Engineer: The target is an SRPBCC family protein from Azospirillum.

Target sequence: MPLVTATSHLPVPARRVWPLVRWNGALGDWYPGAVSVIVEGAGKGALRRLRLYDGAPVVHRLEHVSRIDDAYTYAVVEGPYPVADLLAQIRLRADGERQAALDWTATFRPLSTHPNQGAEAEAERFVRDLYDAGMARLRSLLQP

Starting minibinder: GVPPEELKAMIDEIFKLDFKEALKVASKFFDKHGMILKARQYLNGGFIFYVYEPEEAEEAEKLE

Predicted complex (target, then binder):
Amino acid sequence: MPLVTATSHLPVPARRVWPLVRWNGALGDWYPGAVSVIVEGAGKGALRRLRLYDGAPVVHRLEHVSRIDDAYTYAVVEGPYPVADLLAQIRLRADGERQAALDWTATFRPLSTHPNQGAEAEAERFVRDLYDAGMARLRSLLQP
Amino acid sequence: GVPPEELKAMIDEIFKLDFKEALKVASKFFDKHGMILKARQYLNGGFIFYVYEPEEAEEAEKLE
């Protein structure tokens, strides 16, 4: 099963990062392509419905929250992505008083189960590019 | 509960509207169904809406 992890080291305290990346955070400021968001419900089973700049819908469902680890896991249940069963985790780690590390991990399958090896590599490249774009935006917003 | 098809139709509508109009439409819809709406506007002109049952609103504050 393909797995992608993107990690960013941010020169700001974790308390500066969390309001952007938490489940009900300011996703429109950093999530790639997001323009508007509706957060429906709270806790496990809650939904996050995004409209992308091209009009495409994306729907996330909250699967698990770990307050001890400052982490949450969500499923992407709808989106214009070439992947199936996309399960993602955001984990924020304090790194002293002035720095933080953010991990964005996903497991997924390519939409096609074609025997062509290109489908898996294409899916991995897509998810990595998606997460790298979000991380780059976060780095630009979160400077000392 | 909100009927899923009605919710989807309303969401599709408000995603095409600016913040003020989207807020008007969403407020009427969720108030009719006994739900709490909180709203913020992004700098880019988009919006974020938080929608809860009354019990869920208390839970959501704990998550913040």

Analyst: All structures and binding effects here are computed predictions, not measurements.

Engineer: Is the variant with binder changes L7F, F47T and L63V a poorer binder than the start?

Analyst: Yes, it is predicted to be much poorer. The binder's Phe47 rests against target Ser36 and pairs backbones with Val37, while binder Leu7 and Leu63 only graze the target. The variant cannot be placed reliably, and no single change can be blamed.

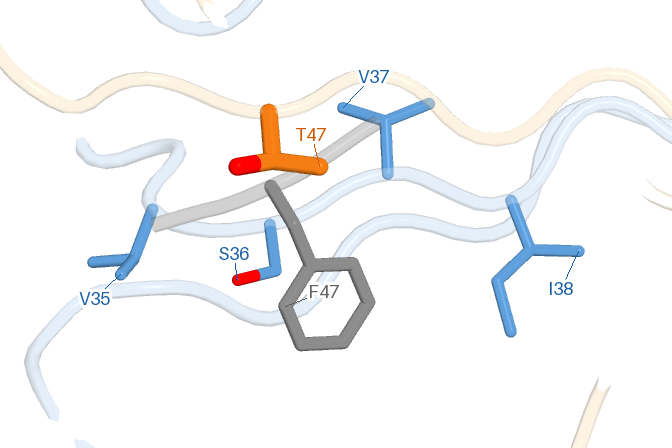
F47T laid onto the earlier design's pose, with the old side chain gray, the new one orange and target Val35 to Ile38 blue. Only one of the repeated predictions is pictured each time, with dashes for its possible hydrogen bonds; some don't hold up in repeat predictions, and the text doesn't count them.

Engineer: Would G46I, F49W and A60Y together be a gain or a loss?

Analyst: A large predicted loss, with no dependable binding mode. Binder Phe49, in the second strand, pairs backbones with target Val37 and Val39 and leans on Ile38; binder Gly46 and Ala60 make little contact. All three changes add bulk, so crowding is possible.

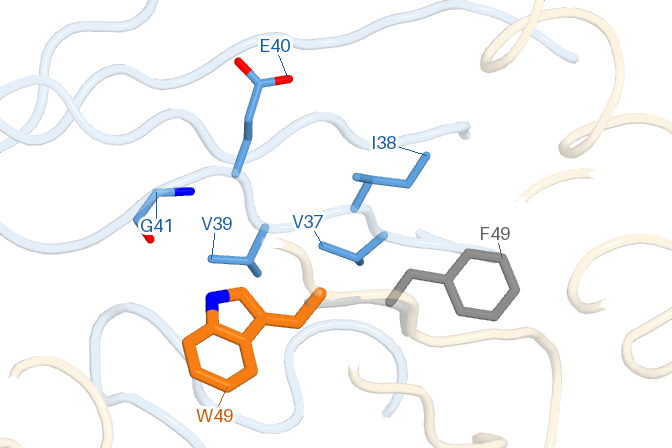
F49W overlaid on the earlier pose, beside target Val37 to Gly41.

Engineer: What is the expected binding outcome of V51Y?

Analyst: Probably diminished binding. Binder Val51 continues the strand pairing through backbone hydrogen bonds to target Val39 and Gly41. Tyrosine may be too large there, although its placement is too uncertain to tell.

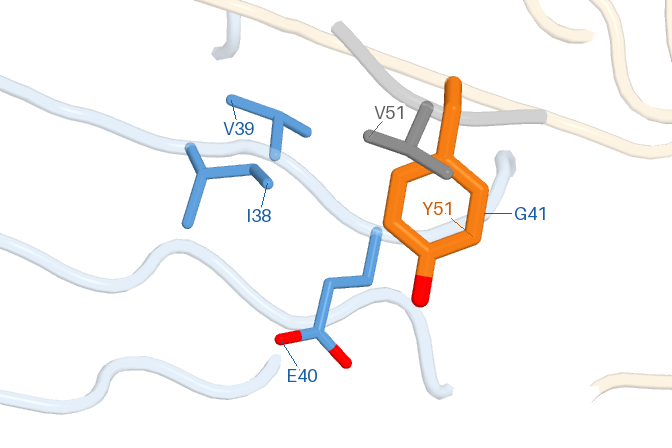
V51Y with target Ile38 to Gly41.

Engineer: Should F47L, F49M and V51N go into affinity maturation?

Analyst: No; together they seem to undermine predicted binding severely. The original residues all hydrogen-bond along the target's Ser36 to Gly41 stretch. The variant has no convincing docked arrangement, perhaps because the replacements support the binder's strand less well.

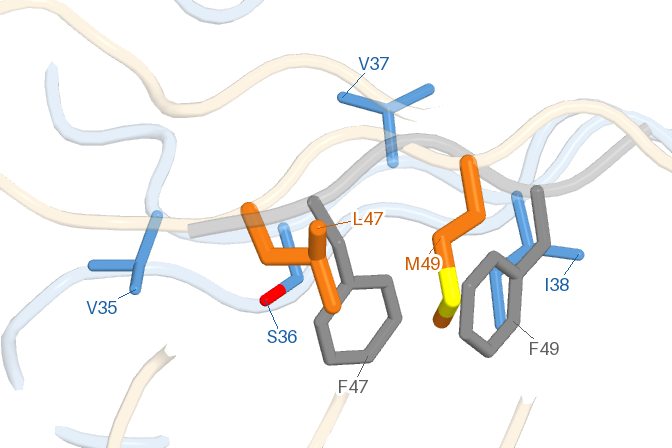
F47L and F49M beside target Val35 to Ile38.

Engineer: Would you keep A60L or drop it?

Analyst: Either way; modelled binding hardly shifts, so the start remains the running best. In the binder's third helix, leucine settles against target Ala42, which alanine only brushes. Meanwhile, binder Tyr42 loses target Ala26, and binder Tyr50 moves its hydrogen bond from the target's Asn24 backbone to Gly25.

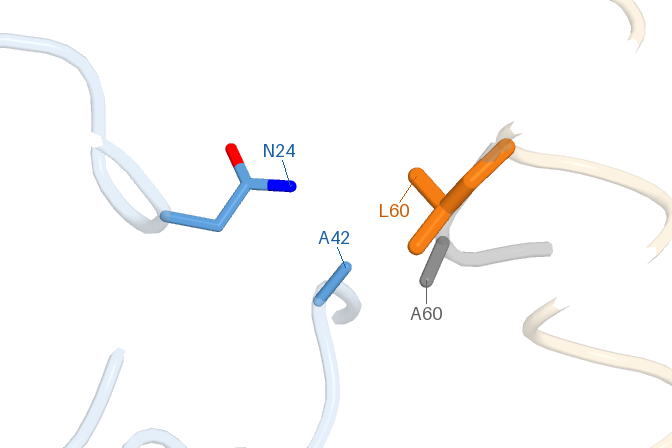
A60L near target Asn24 and Ala42.

Engineer: Is the I14Y, F47L and F49W variant a poorer binder than the running best?

Analyst: Yes, far poorer in the predictions. Binder Ile14, in the first helix, and Phe49 both contact target Ile38, while binder Phe47 meets target Ser36. Larger rings might crowd Ile38, but there is no trustworthy structure to confirm that.

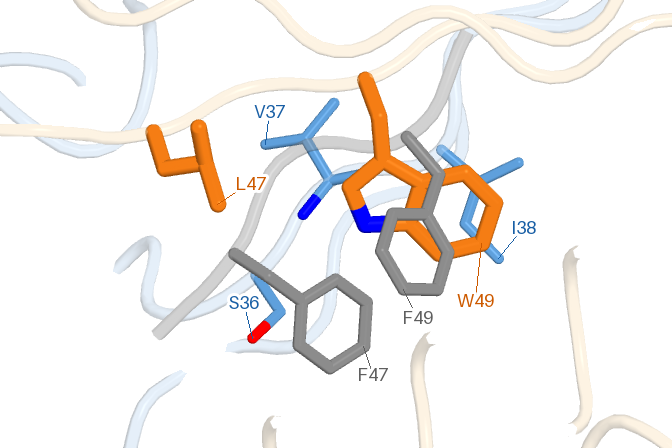
F49W and F47L superimposed on the earlier pose, with target Ser36, Val37 and Ile38.

Engineer: Would F47I alone be a gain or a loss?

Analyst: A large computed loss. Phenylalanine sits along target Ser36 and Val37, whereas the isoleucine variant finds no reliable placement. Isoleucine is hydrophobic and suits strands, so those properties appear insufficient; the flat ring probably matters.

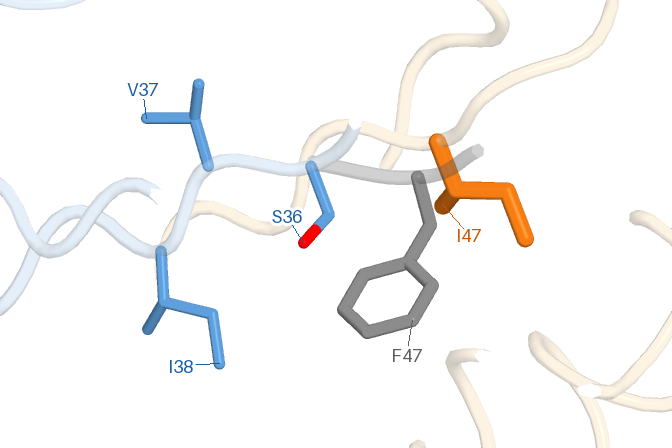
F47I beside target Ser36, Val37 and Ile38.

Engineer: What outcome is expected for F15E?

Analyst: Probably weaker binding. From the binder's first helix, Phe15 covers target Ser36, Ile38, Leu50 and Arg51. Glutamate could in principle pair with that arginine, but losing the nonpolar cover likely costs more. Its own contacts are uncertain.

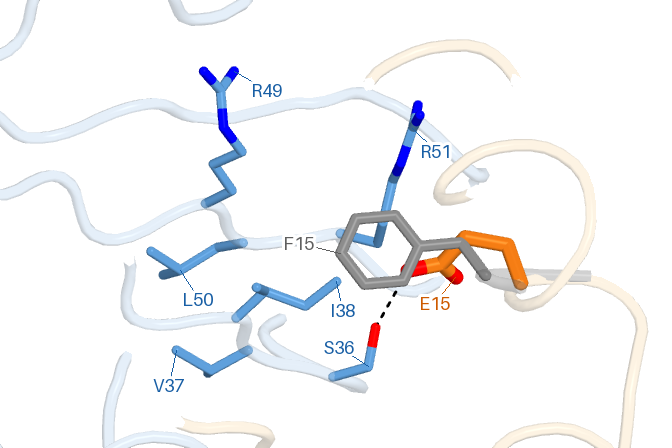
F15E facing target Ser36 to Ile38 and Arg49 to Arg51.

Engineer: Should G46Y, F47L and A60L go forward for maturation?

Analyst: No; predicted binding falls sharply, leaving no clear bound arrangement. A60L alone is neutral, which points toward the other changes. Binder Gly46 lies near target Val35 and Ser36, where tyrosine may not fit, and F47L removes the ring that contacts Ser36.

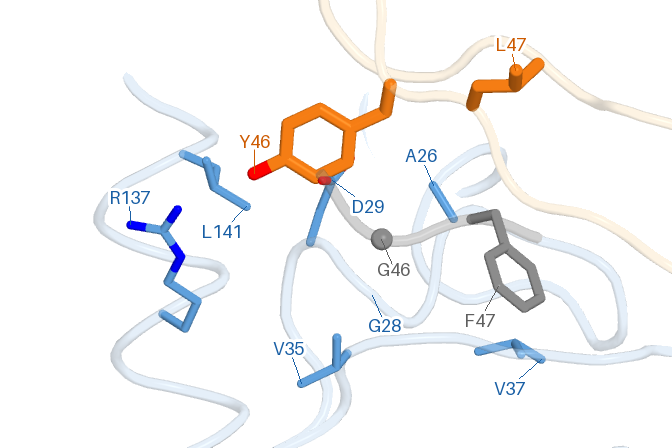
G46Y and F47L laid onto the earlier pose, with target residues including Gly28, Asp29, Val35 and Val37.

Engineer: Would you keep or drop E56D?

Analyst: Keep it; predicted binding improves greatly, making this the running best. In the binder's third helix, Glu56 skims target Gly41 and Ala42, and the shorter aspartate skims just Ala42, which hardly explains the gain. Elsewhere, binder Ile11 reaches target Glu40, binder Phe15 reaches target Val37, and binder Tyr42 hydrogen-bonds to the target's Leu27 backbone. The effect may be indirect.

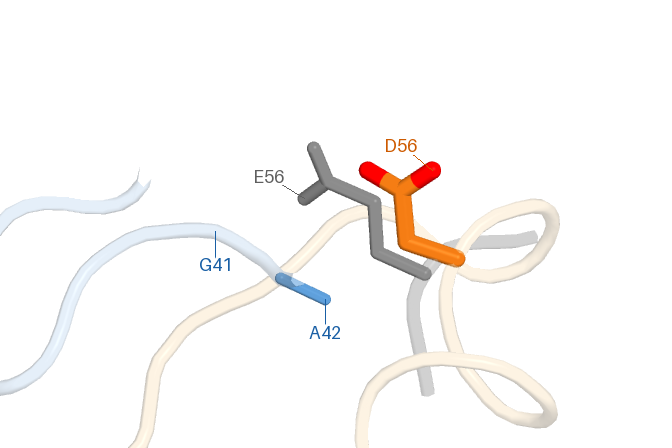
E56D near target Gly41 and Ala42.

Engineer: Does adding Y42N give a poorer binder than the running best?

Analyst: No, a much better one by prediction, and it becomes the running best. In the binder's first strand, tyrosine lies across target Ala26, Gly28 and Asp29, hydrogen-bonding to the Leu27 and Gly28 backbone. Asparagine stays against Gly28 and bonds to the target's Val35 backbone instead. Binder Leu43 gains packing and a backbone hydrogen bond with target Asp29, and binder Asn44 bonds to the target's Ala34 backbone. The smaller polar residue seems to let the adjoining loop approach.

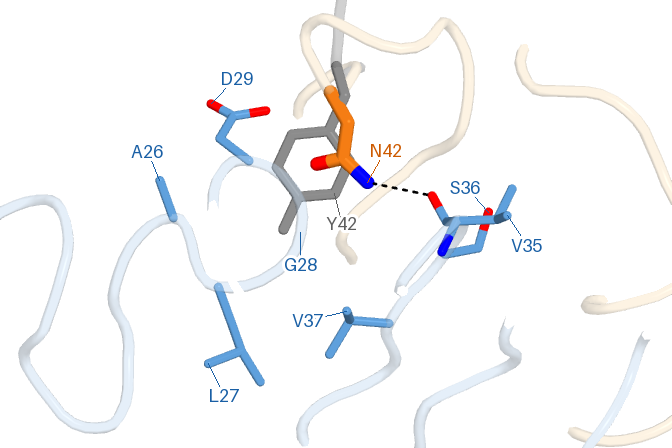
Y42N with target Ala26 to Asp29 and Val35 to Val37.

Engineer: Would F47S be a gain or a loss on that background?

Analyst: A predicted loss. Serine preserves the backbone pairing with target Val37 but gives up the Ser36 hydrogen bond and the packing against Ser36 and Ile38. The binder's first helix also trades contacts, with Phe15, for example, leaving target Ser36 and gaining Gly55. Strand pairing apparently cannot make up for the ring.

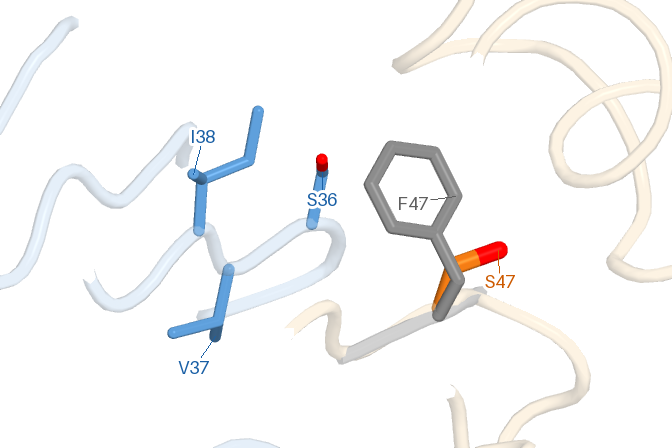
F47S alongside target Ser36, Val37 and Ile38.

Engineer: What is the expected outcome of I48T?

Analyst: Probably unchanged binding, so the running best stands. Both side chains rest on target Val37, plausibly because threonine shares isoleucine's branching near the backbone. Binder Lys62 stops packing against target Arg67 at no evident cost.

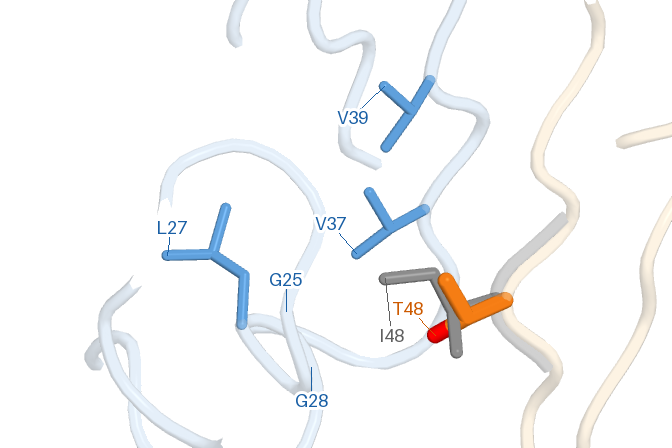
I48T with target Gly25, Leu27, Gly28, Val37 and Val39.

Engineer: Should L43P enter the maturation round?

Analyst: No; it seems to undermine modelled binding badly. Proline in this binder loop still touches target Asp29, but leucine's backbone hydrogen bond to it disappears, consistent with proline having no amide hydrogen. Binder Asn42 also loses target Gly28, and binder Phe15 loses target Val37 and Leu50.

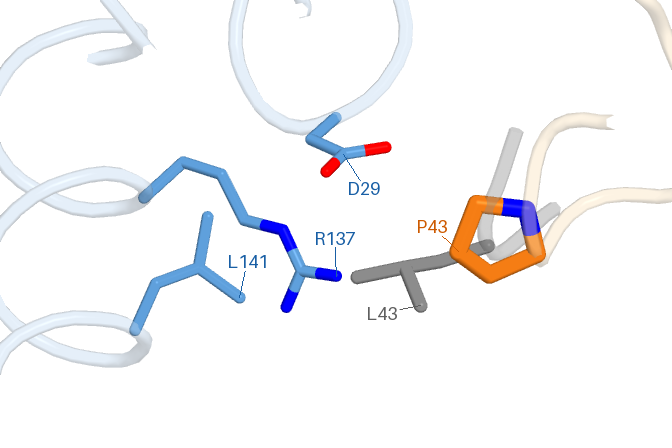
L43P near target Asp29, Arg137 and Leu141.

Engineer: Would you keep the N42L candidate or drop it?

Analyst: Drop it; predicted binding suffers. Leucine spreads over target Ala26, Gly28 and Asp29 but cannot make asparagine's side-chain hydrogen bond to the Val35 backbone. Binder Asn44 picks up bonds to target Gly28 and Val35, while binder Tyr50 loses its bond to target Gly25. A well-placed polar group seems worth more here than broader packing.

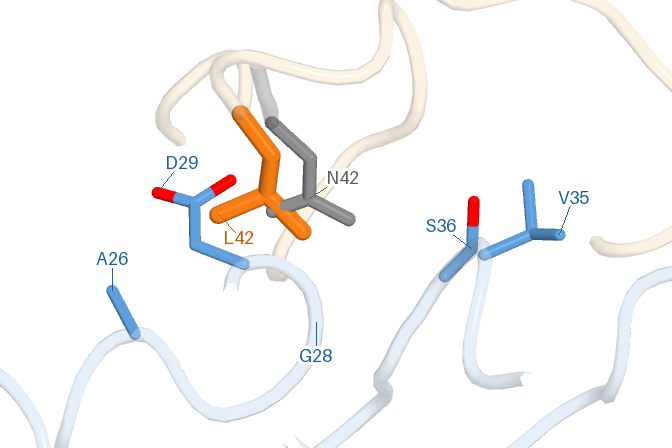
N42L with target Ala26, Gly28, Asp29, Val35 and Ser36.

Engineer: Is the Y50H candidate a poorer binder than the running best?

Analyst: No, it is predicted to be about equivalent, and is not carried forward. Binder Tyr50 hydrogen-bonds to the backbone of target Asn24 and Gly25; histidine bonds to target Asn24 and Gly41, and both contact Val39. Other exchanges may balance out: target Ile38, for instance, gains binder Phe30 but loses binder Ile11 and Ile14.

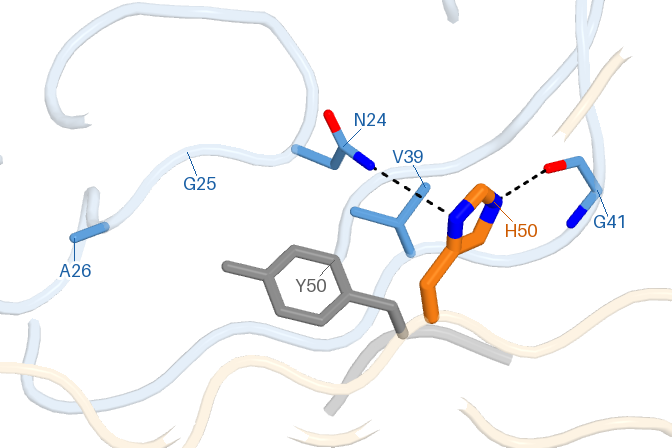
Y50H among target Asn24 to Ala26, Val39 and Gly41.

Engineer: Would I14L, I48T and Y50I together be a gain or a loss?

Analyst: A predicted gain, and all three join the running best. Binder Leu14 and Thr48 retain the contacts with target Ile38 and Val37, respectively. Binder Ile50 gives up tyrosine's hydrogen bonds but still nestles against target Asn24 and Val39, and binder Val51 gains target Glu40. The strand may fit more snugly, but although I48T alone is neutral, no individual change can take the credit.

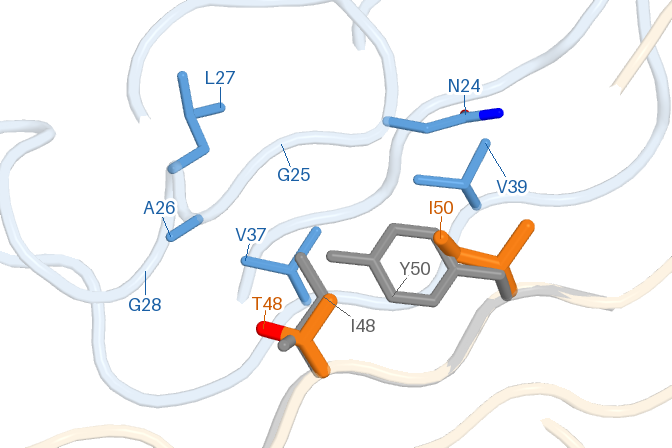
Y50I and I48T with target Asn24 to Gly28, Val37 and Val39.

Engineer: What do you expect from R40K, N42D and Y52R?

Analyst: Probably diminished binding in the model. Binder Lys40 preserves arginine's salt bridge to target Asp29, and binder Arg52 adds hydrogen bonds to target Asn24 and Gly41, where tyrosine simply rests on Gly41. However, binder Asp42 loses the bond to target Val35 and brings a negative charge near Asp29. Repulsion is a plausible cause, though the binder's third helix also loses packing against target Trp23, Ala42 and Gly43.

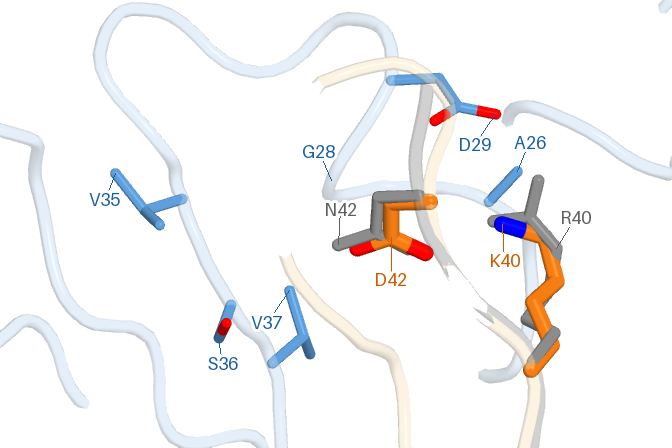
N42D and R40K near target Ala26, Gly28, Asp29 and Val35 to Val37.

Engineer: Should D12P, F15M and F47H go into affinity maturation?

Analyst: No; they seem to weaken computed binding greatly. Proline removes binder Asp12's salt bridge to target Arg51 and may distort the first helix. Of the broad target patch under binder Phe15, methionine retains only Ser36. Binder His47 still pairs with target Val37 but no longer covers Ser36 or Ile38. Any of these could contribute.

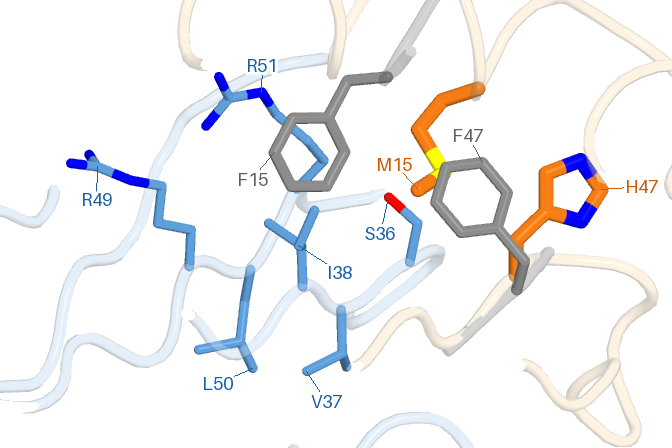
F15M and F47H facing target Ser36 to Ile38 and Arg49 to Arg51.

Engineer: Which candidate is best overall?

Analyst: The one carrying I14L, Y42N, I48T, Y50I and E56D. It is predicted to bind far better than the start, with a confidently modelled interface.

Its sequence: GVPPEELKAMIDELFKLDFKEALKVASKFFDKHGMILKARQNLNGGFTFIVYEPEDAEEAEKLE

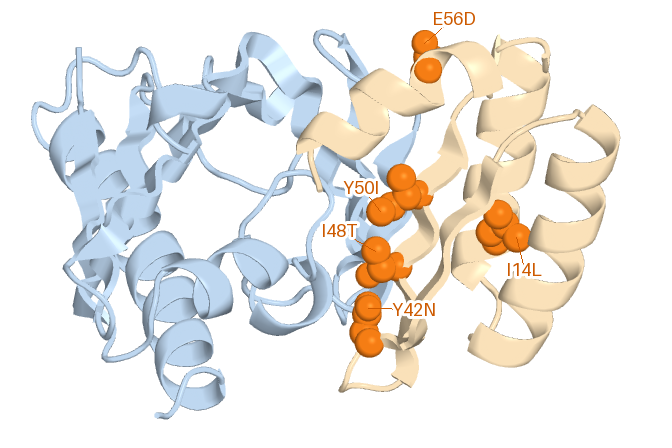
The whole final complex, with the target pale blue, the binder pale orange and side chains that differ from the start as orange spheres.

Engineer: What does this target want from a binder?

Analyst: The predictions favor a binder strand, residues 47 to 51, paired backbone to backbone with target Val37, Val39 and Gly41. Phenylalanine is preferred at 47, and valine beats tyrosine at 51. Phe49 is worth retaining, though it is only replaced in combinations. Position 48 accepts isoleucine or threonine, and 50 appears not to need side-chain hydrogen bonds.

They also favor hydrophobic residues at binder positions 11, 14 and 15 over target Ile38, especially Phe15, with binder Asp12 pairing with target Arg51. Near target Gly28 and Asp29, the preferred binder has a small neutral amide at 42, a free backbone NH at 43 and a positive charge at 40. At the edge, aspartate is favored at binder 56 for unclear reasons, and binder Leu63 covers target Trp23, Leu62 and Val65.

The predictions argue against replacing the binder's Phe47, putting glutamate at 15 or proline at 43, using a bulky or probably an acidic residue at 42, and enlarging several interface side chains at once.